Engineer: The target is a transcription factor zinc-finger domain-containing protein from Bacillota: MVFCPFCEGQGLICKADIVGKNIQIYICEECDSMWKTPKIEKENCYGFGDFMKEIGLKGLWSELQNVERL

The starting minibinder is: VKAIKIMKRYQRRIRRTKRYMKKVEVNLEDVKQKPKSAHLRQIEKLLKETYERLKIRLKRLIIMFKIFLKKHGLHHYLAA

Predicted structure:
Amino acid sequence: MVFCPFCEGQGLICKADIVGKNIQIYICEECDSMWKTPKIEKENCYGFGDFMKEIGLKGLWSELQNVERL
Amino acid sequence: VKAIKIMKRYQRRIRRTKRYMKKVEVNLEDVKQKPKSAHLRQIEKLLKETYERLKIRLKRLIIMFKIFLKKHGLHHYLAA
Repeated sequence: MVFCPFCEGQGLICKADIVGKNIQIYICEECDSMWKTPKIEKENCYGFGDFMKEIGLKGLWSELQNVERL
Repeated sequence: VKAIKIMKRYQRRIRRTKRYMKKVEVNLEDVKQKPKSAHLRQIEKLLKETYERLKIRLKRLIIMFKIFLKKHGLHHYLAA
């Protein structure tokens, strides 16, 4: 079980695949923080919404599949 | 001075929790408008679970905040 460093130690990190892309991400269930690697740190964080918009998507969880808590 | 710092911490935590709940609400509404598939049912389950945890967290924060404000004579901040 892995916790988000930004959610006061309470947010859980999920692994997910982006539908229609060959990209795997790690995302917090509660905030907009995401990671491209399983090394969950404050220094290597991206914004989920901004990242998804960059690749032509809306930034909604319905755009994810194989979602699993770590 | 210490009481005001603690009060502001409660206010920040409450605002943050409400913001997280709003993001979950937006995603739940999106999933509900779509035909259910296996992956959307899994996502809806996770979103509902997250929403319930946040709701319980918010209720606890508000209760603790009201108790704190009453104890320190600050309940005029309750509407803020």

Analyst: Every structure and binding outcome here is computed rather than measured.

Engineer: The first step is L47R. Does it show enhanced predicted affinity over the start?

Analyst: Yes, enhanced, and it becomes the parent. Leucine 47, on the binder's helix 2, makes no lasting target contact. Arginine hydrogen-bonds to the backbone of target E29 and rests against target W61. Its long stem and polar tip probably suit this pairing, outweighing a lost salt bridge between binder K23 and target D32.

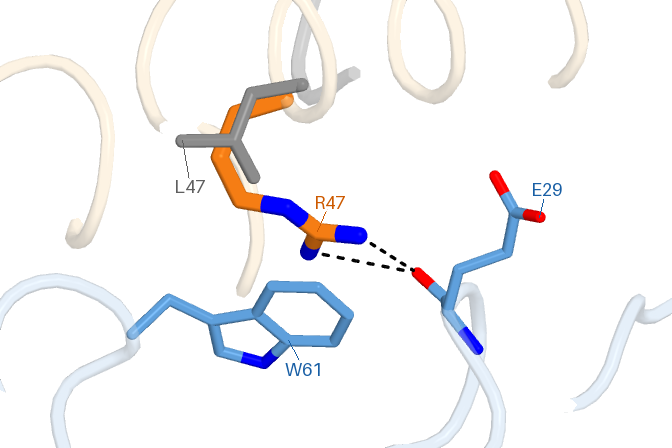
L47R beside target E29 and W61, with the old side chain gray, the new one orange and target residues blue. The close-ups each come from a single predicted structure, whose polar contacts are dashed; the description keeps to bonds found in a majority of the models.

Engineer: Is N27Y/D30E/L46G/R57Y predicted to be favourable or unfavourable for binding?

Analyst: Strongly unfavourable, so the parent stays. In the parent, N27 and D30 on helix 1 hydrogen-bond to the target's W61 backbone and S62, respectively. On helix 2, L46 touches target V67, while R57 hydrogen-bonds to target Q10 and forms a salt bridge with target E30. The variant cannot be placed reliably, and no single mutation can be blamed.

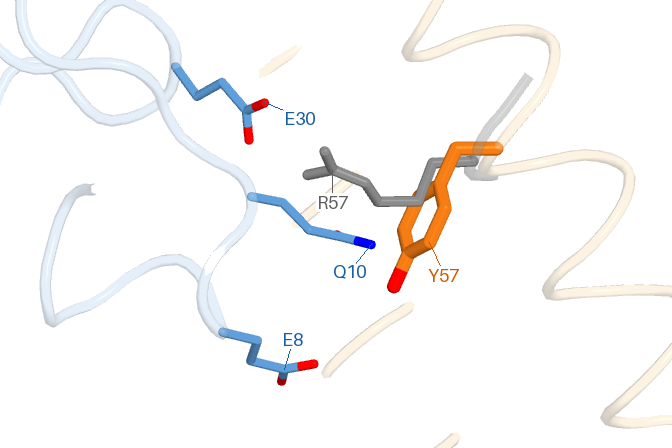
R57Y overlaid on the parent's pose, near target E8, Q10 and E30.

Engineer: Does D30L/R57N reduce the modelled affinity?

Analyst: Yes, it seems to fall sharply, and the pair is dropped. Again no dependable pose emerges. Leucine cannot supply a side-chain hydrogen bond to target S62, and asparagine lacks arginine's reach and charge for target E30. Either loss might be responsible.

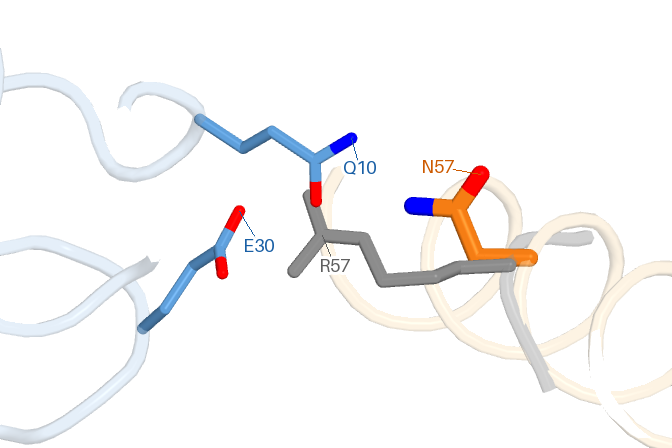
R57N overlaid on the parent's pose, near target Q10 and E30.

Engineer: Does Y20V/Q42N enhance predicted affinity over the parent?

Analyst: No, it is comparable, and the parent stays. On helix 1, Y20 lies against target E30 and C31, whereas valine reaches only E30. On helix 2, N42 preserves glutamine's hydrogen bond to the target's V67 backbone. Binder R16 moves its salt bridge from target E8 to E30. The aromatic ring looks dispensable.

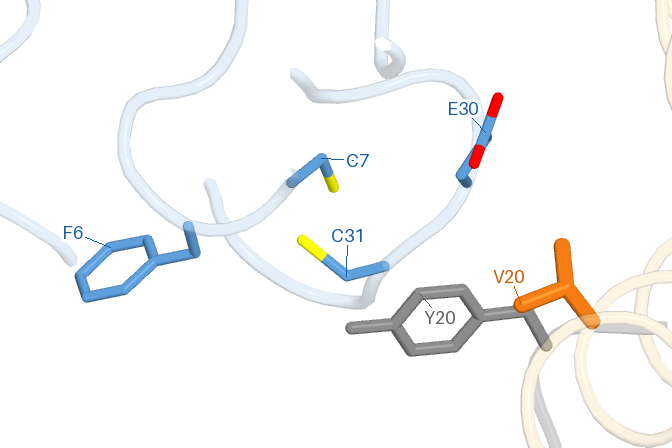
Y20V beside target F6, C7, E30 and C31.

Engineer: Is Y20N/L46I favourable or unfavourable in the predictions?

Analyst: Favourable, making it the new parent. N20 keeps tyrosine's contacts with target E30 and C31. I46 still touches target V67 and adds target E29, which binder R47 now also packs against. Binder H39 loses a hydrogen bond to the target's S62 backbone. This step alone cannot separate the two mutations.

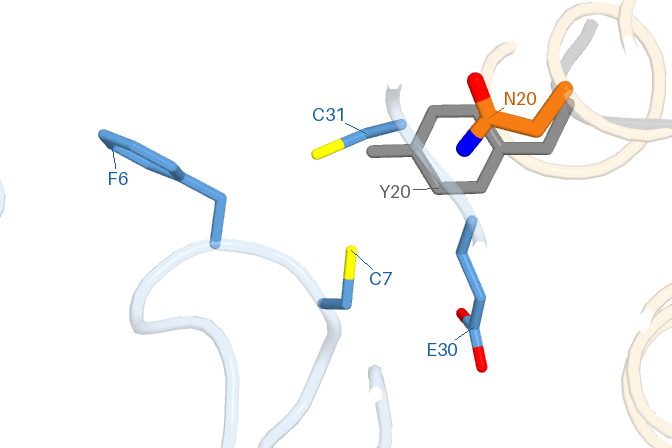
Y20N beside target F6, C7, E30 and C31.

Engineer: Does R13L/L40M/E49D/R53W reduce computed affinity?

Analyst: Yes, it seems to decrease, so none is kept. Binder R13 on helix 1 loses its salt bridge to target E8, although binder R9 steps in. On helix 2, W53 trades a salt bridge with target E29 for packing against target L12. M40 still touches target S62, and D49 still pairs with target R69. Removing two arginines facing acidic residues is a plausible cost.

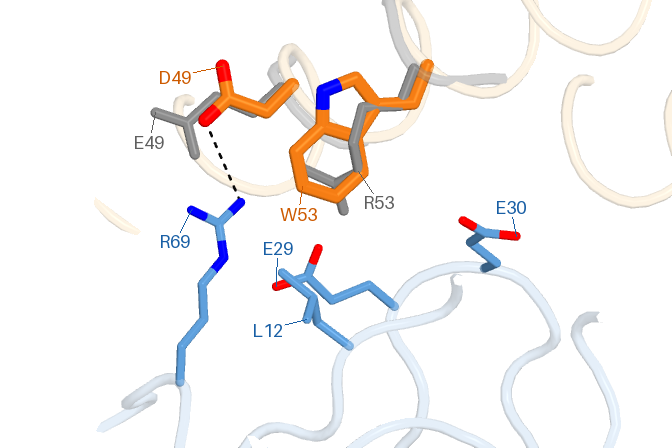
R53W and E49D near target L12, E29, E30 and R69.

Engineer: Does the reversion I46L show enhanced predicted affinity?

Analyst: No, comparable, and I46 stays. Leucine keeps target V67 but loses target E29, as does binder T50, while binder H39 regains its backbone hydrogen bond. Since undoing L46I matters little, Y20N probably supplies most of that pair's gain, though its contacts do not show why.

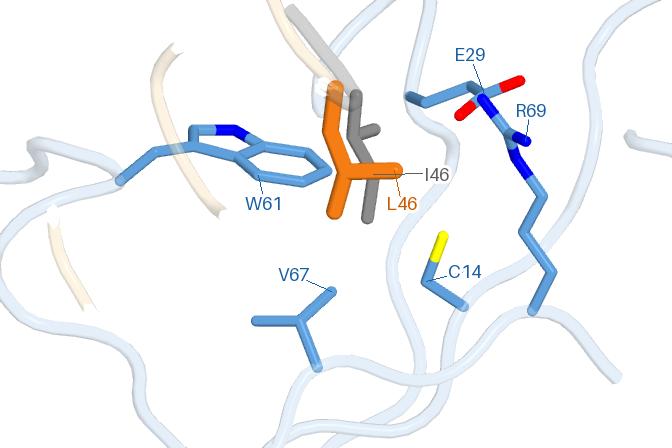
I46L among target C14, E29, W61, V67 and R69.

Engineer: Is T17I/K23R/H39R/I62K expected to be favourable or unfavourable?

Analyst: Favourable, and all four enter the parent. On helix 1, K23 only grazes target C31 and D32, whereas R23 packs against D32 and hydrogen-bonds to the target's E30 backbone. On helix 2, R39 keeps histidine's contact with target Q65 and adds hydrogen bonds to the backbone of target S62 and L64. Arginine's several donors suit exposed loop carbonyls, which may explain the gain. Binder positions 17 and 62 make no stable target contact before or after, but no mutation is isolated.

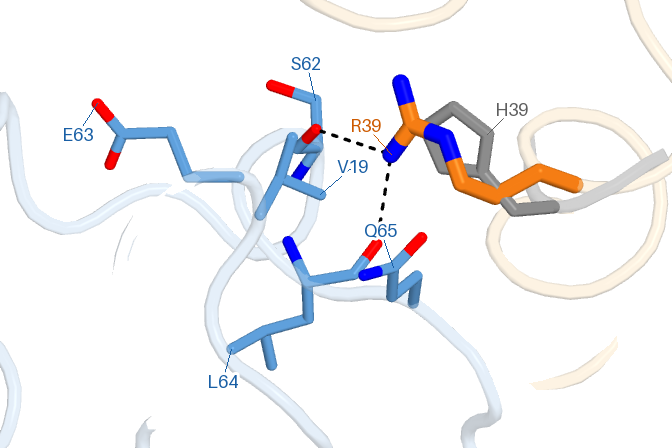
H39R near target S62, L64 and Q65.

Engineer: Does I46L reduce predicted affinity in this parent?

Analyst: No, it seems steady, and the parent is unchanged. Leucine again holds target V67, but both it and binder R47 lack packing against target E29. Binder R23 gains a hydrogen bond to the target's C31 backbone. Either hydrophobic isomer appears adequate.

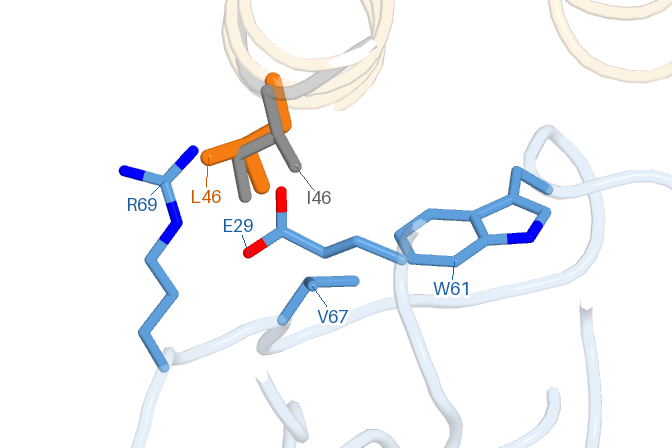
I46L beside target E29, W61, V67 and R69.

Engineer: Does N27G/R39L/E49D/T50Q enhance modelled affinity?

Analyst: No, it is greatly diminished, and the set is discarded. In the parent, N27 and R39 hydrogen-bond to the backbone of the target's W61 to L64 stretch, E49 pairs with target R69, and T50 hydrogen-bonds to target E29. Glycine and leucine have no side-chain donors, which may matter, but the variant's pose is too uncertain to read new contacts.

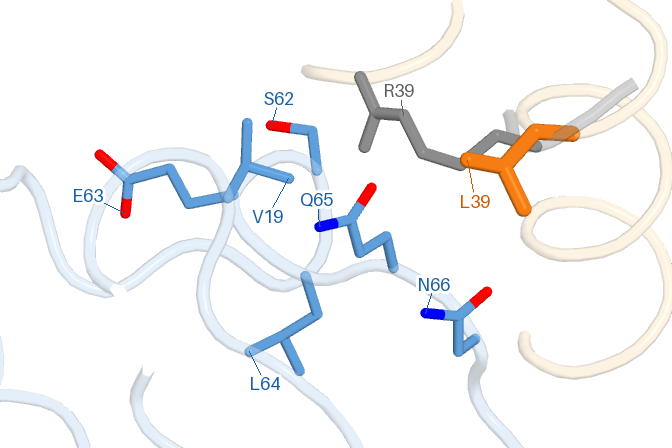
R39L overlaid on the parent's pose, near target S62, L64 and Q65.

Engineer: Does R13I/R23I/V31N/E49K reduce expected affinity?

Analyst: Yes, it seems to drop steeply, so the parent stays. The binder shifts, and none of the four new residues holds a target contact. Gone are the salt bridges from R13 to target E8 and E49 to target R69, R23's backbone hydrogen bond, and V31's faint touch on target S62. Lysine at 49 may also be repelled by target R69.

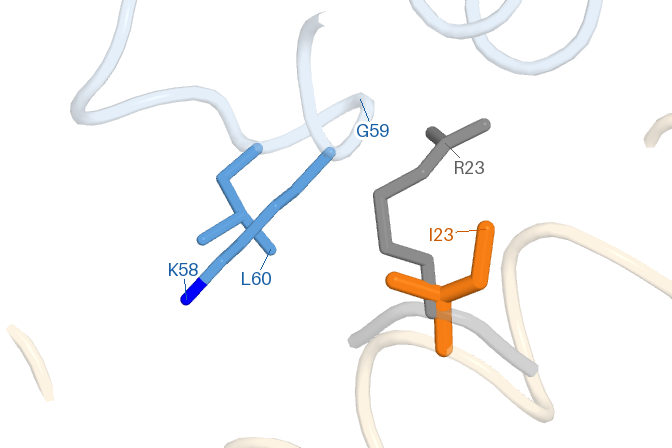
R23I with the parent overlaid on the new pose, near target K58, G59 and L60.

Engineer: Is R13I/V26P computed to be favourable or unfavourable?

Analyst: Unfavourable, and it is not kept. I13 touches target E8 but cannot form arginine's salt bridge, which binder R16 takes over. V26 just brushes target L60; proline loses that and may distort helix 1, since it lacks a backbone NH. Nearby, binder R23 loses its hydrogen bond to the target's E30 backbone. Either mutation could contribute.

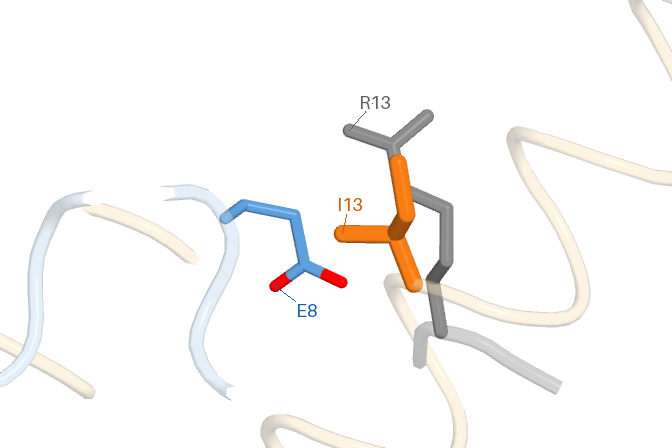
R13I beside target E8.

Engineer: Does Q42N/I46L/R53Q/L54P show enhanced predicted affinity?

Analyst: No, it is much diminished, and the parent stands. The pose moves and all four positions disengage, including R53 from target E29 and L54 from target E30. Binder R57 also loses its hydrogen bond to target Q10. Q42N and I46L are tolerated in earlier steps, so suspicion falls on the proline in helix 2 or the lost charge at 53.

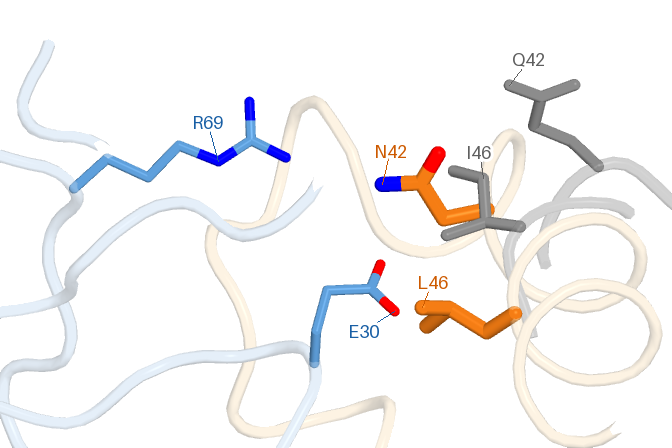
I46L and Q42N with the parent overlaid on the new pose, near target E30 and R69.

Engineer: Is E44R/I46L favourable or unfavourable for modelled binding?

Analyst: Neither; it looks neutral and is not carried forward. Position 44 on helix 2 has no stable target contact with either charge. L46 again keeps target V67 without E29, and binder R16 picks up contact with target F6.

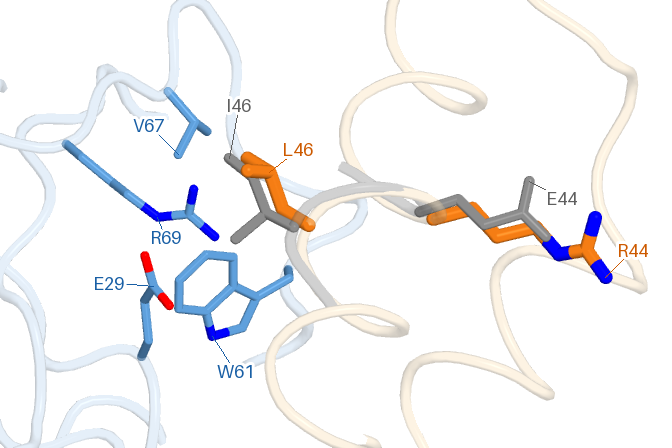
I46L and E44R with target E29, W61, V67 and R69.

Engineer: Does N20Y/R39H reduce predicted affinity?

Analyst: Yes, it seems to decrease, so N20 and R39 stay. Tyrosine touches target E30 and C31 just as asparagine does. Histidine keeps target Q65 but loses the hydrogen bonds to the target's S62 and L64 backbone. That fits a role for arginine's reach, though position 20 may share the cost.

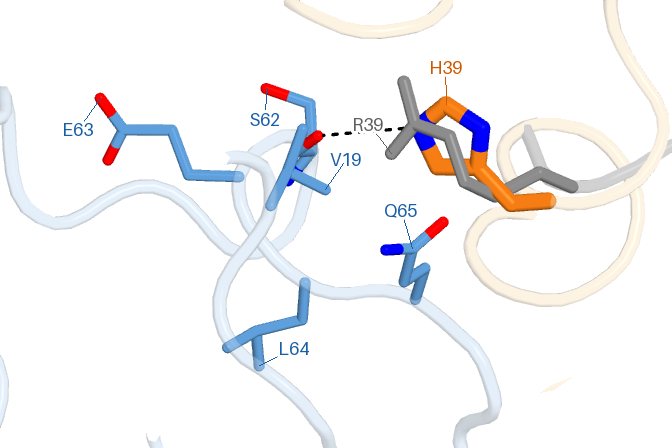
R39H near target S62, L64 and Q65.

Engineer: Does N20D/R57H enhance computed affinity over the parent?

Analyst: No, it is diminished, and the pair is dropped. D20 only skims target E30 and C31, where asparagine packs. H57 still touches target Q10 but loses the hydrogen bond to it and the salt bridge to target E30. Both mutations make the binder less positive beside that glutamate, a likely penalty.

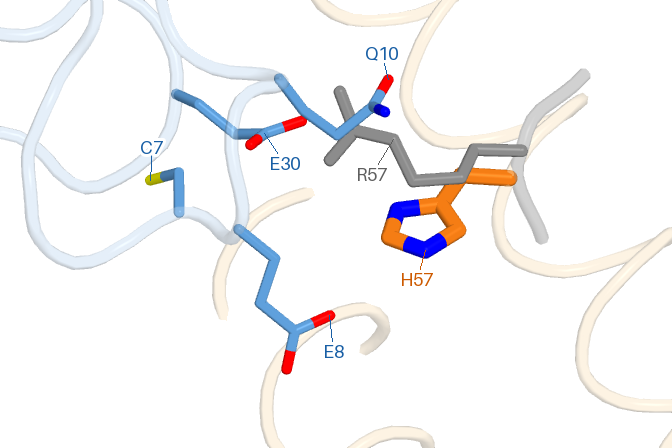
R57H near target C7, E8, Q10 and E30.

Engineer: Does Q33S reduce expected affinity?

Analyst: No, it seems steady, and the parent stays. Neither side chain at this helix 1 position engages the target. Binder R23 adds contact with target C31, without evident benefit.

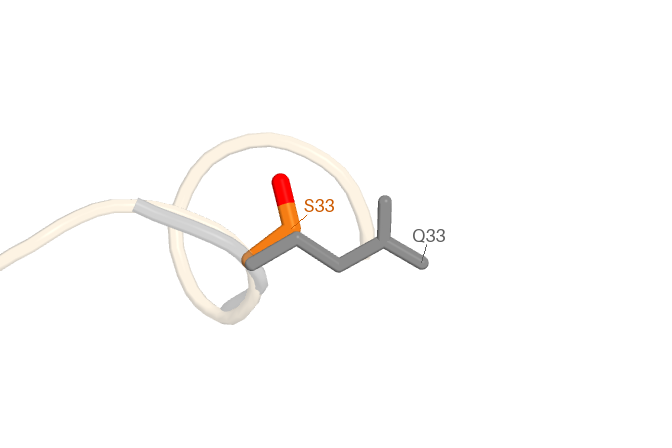
Q33S, with no target residue close enough to draw.

Engineer: Which design is best overall?

Analyst: The one carrying T17I/Y20N/K23R/H39R/L46I/L47R/I62K, which has a confidently modelled interface and is predicted to bind far better than the start: VKAIKIMKRYQRRIRRIKRNMKRVEVNLEDVKQKPKSARLRQIEKIRKETYERLKIRLKRLKIMFKIFLKKHGLHHYLAA

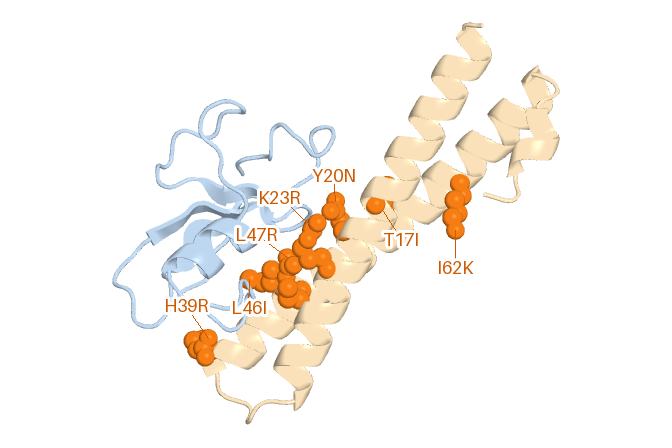
The whole final complex, with the target pale blue, the binder pale orange and side chains that differ from the start as orange spheres.

Engineer: What does this target want from a binder?

Analyst: The predictions favour arginines that reach the backbone of target loops: at binder position 47, supported by a single mutation, and at 23 and 39, supported in combination. They also favour positive charge at binder 13, 53 and 57, facing target E8, E29 and E30, an acid at 49 facing target R69, and probably neutral asparagine at 20.

The best design keeps binder N27, D30 and T50 for hydrogen bonds, and L40, I43 and L54 for packing, though none is tested alone. Position 46 accepts leucine or isoleucine against target V67, and 33 and 44 look tolerant. The grouped mutations argue against prolines within the helices, removing positive charge or adding an acid near target E30, placing lysine opposite target R69, and giving up hydrogen bonds to the target's W61 to L64 loop.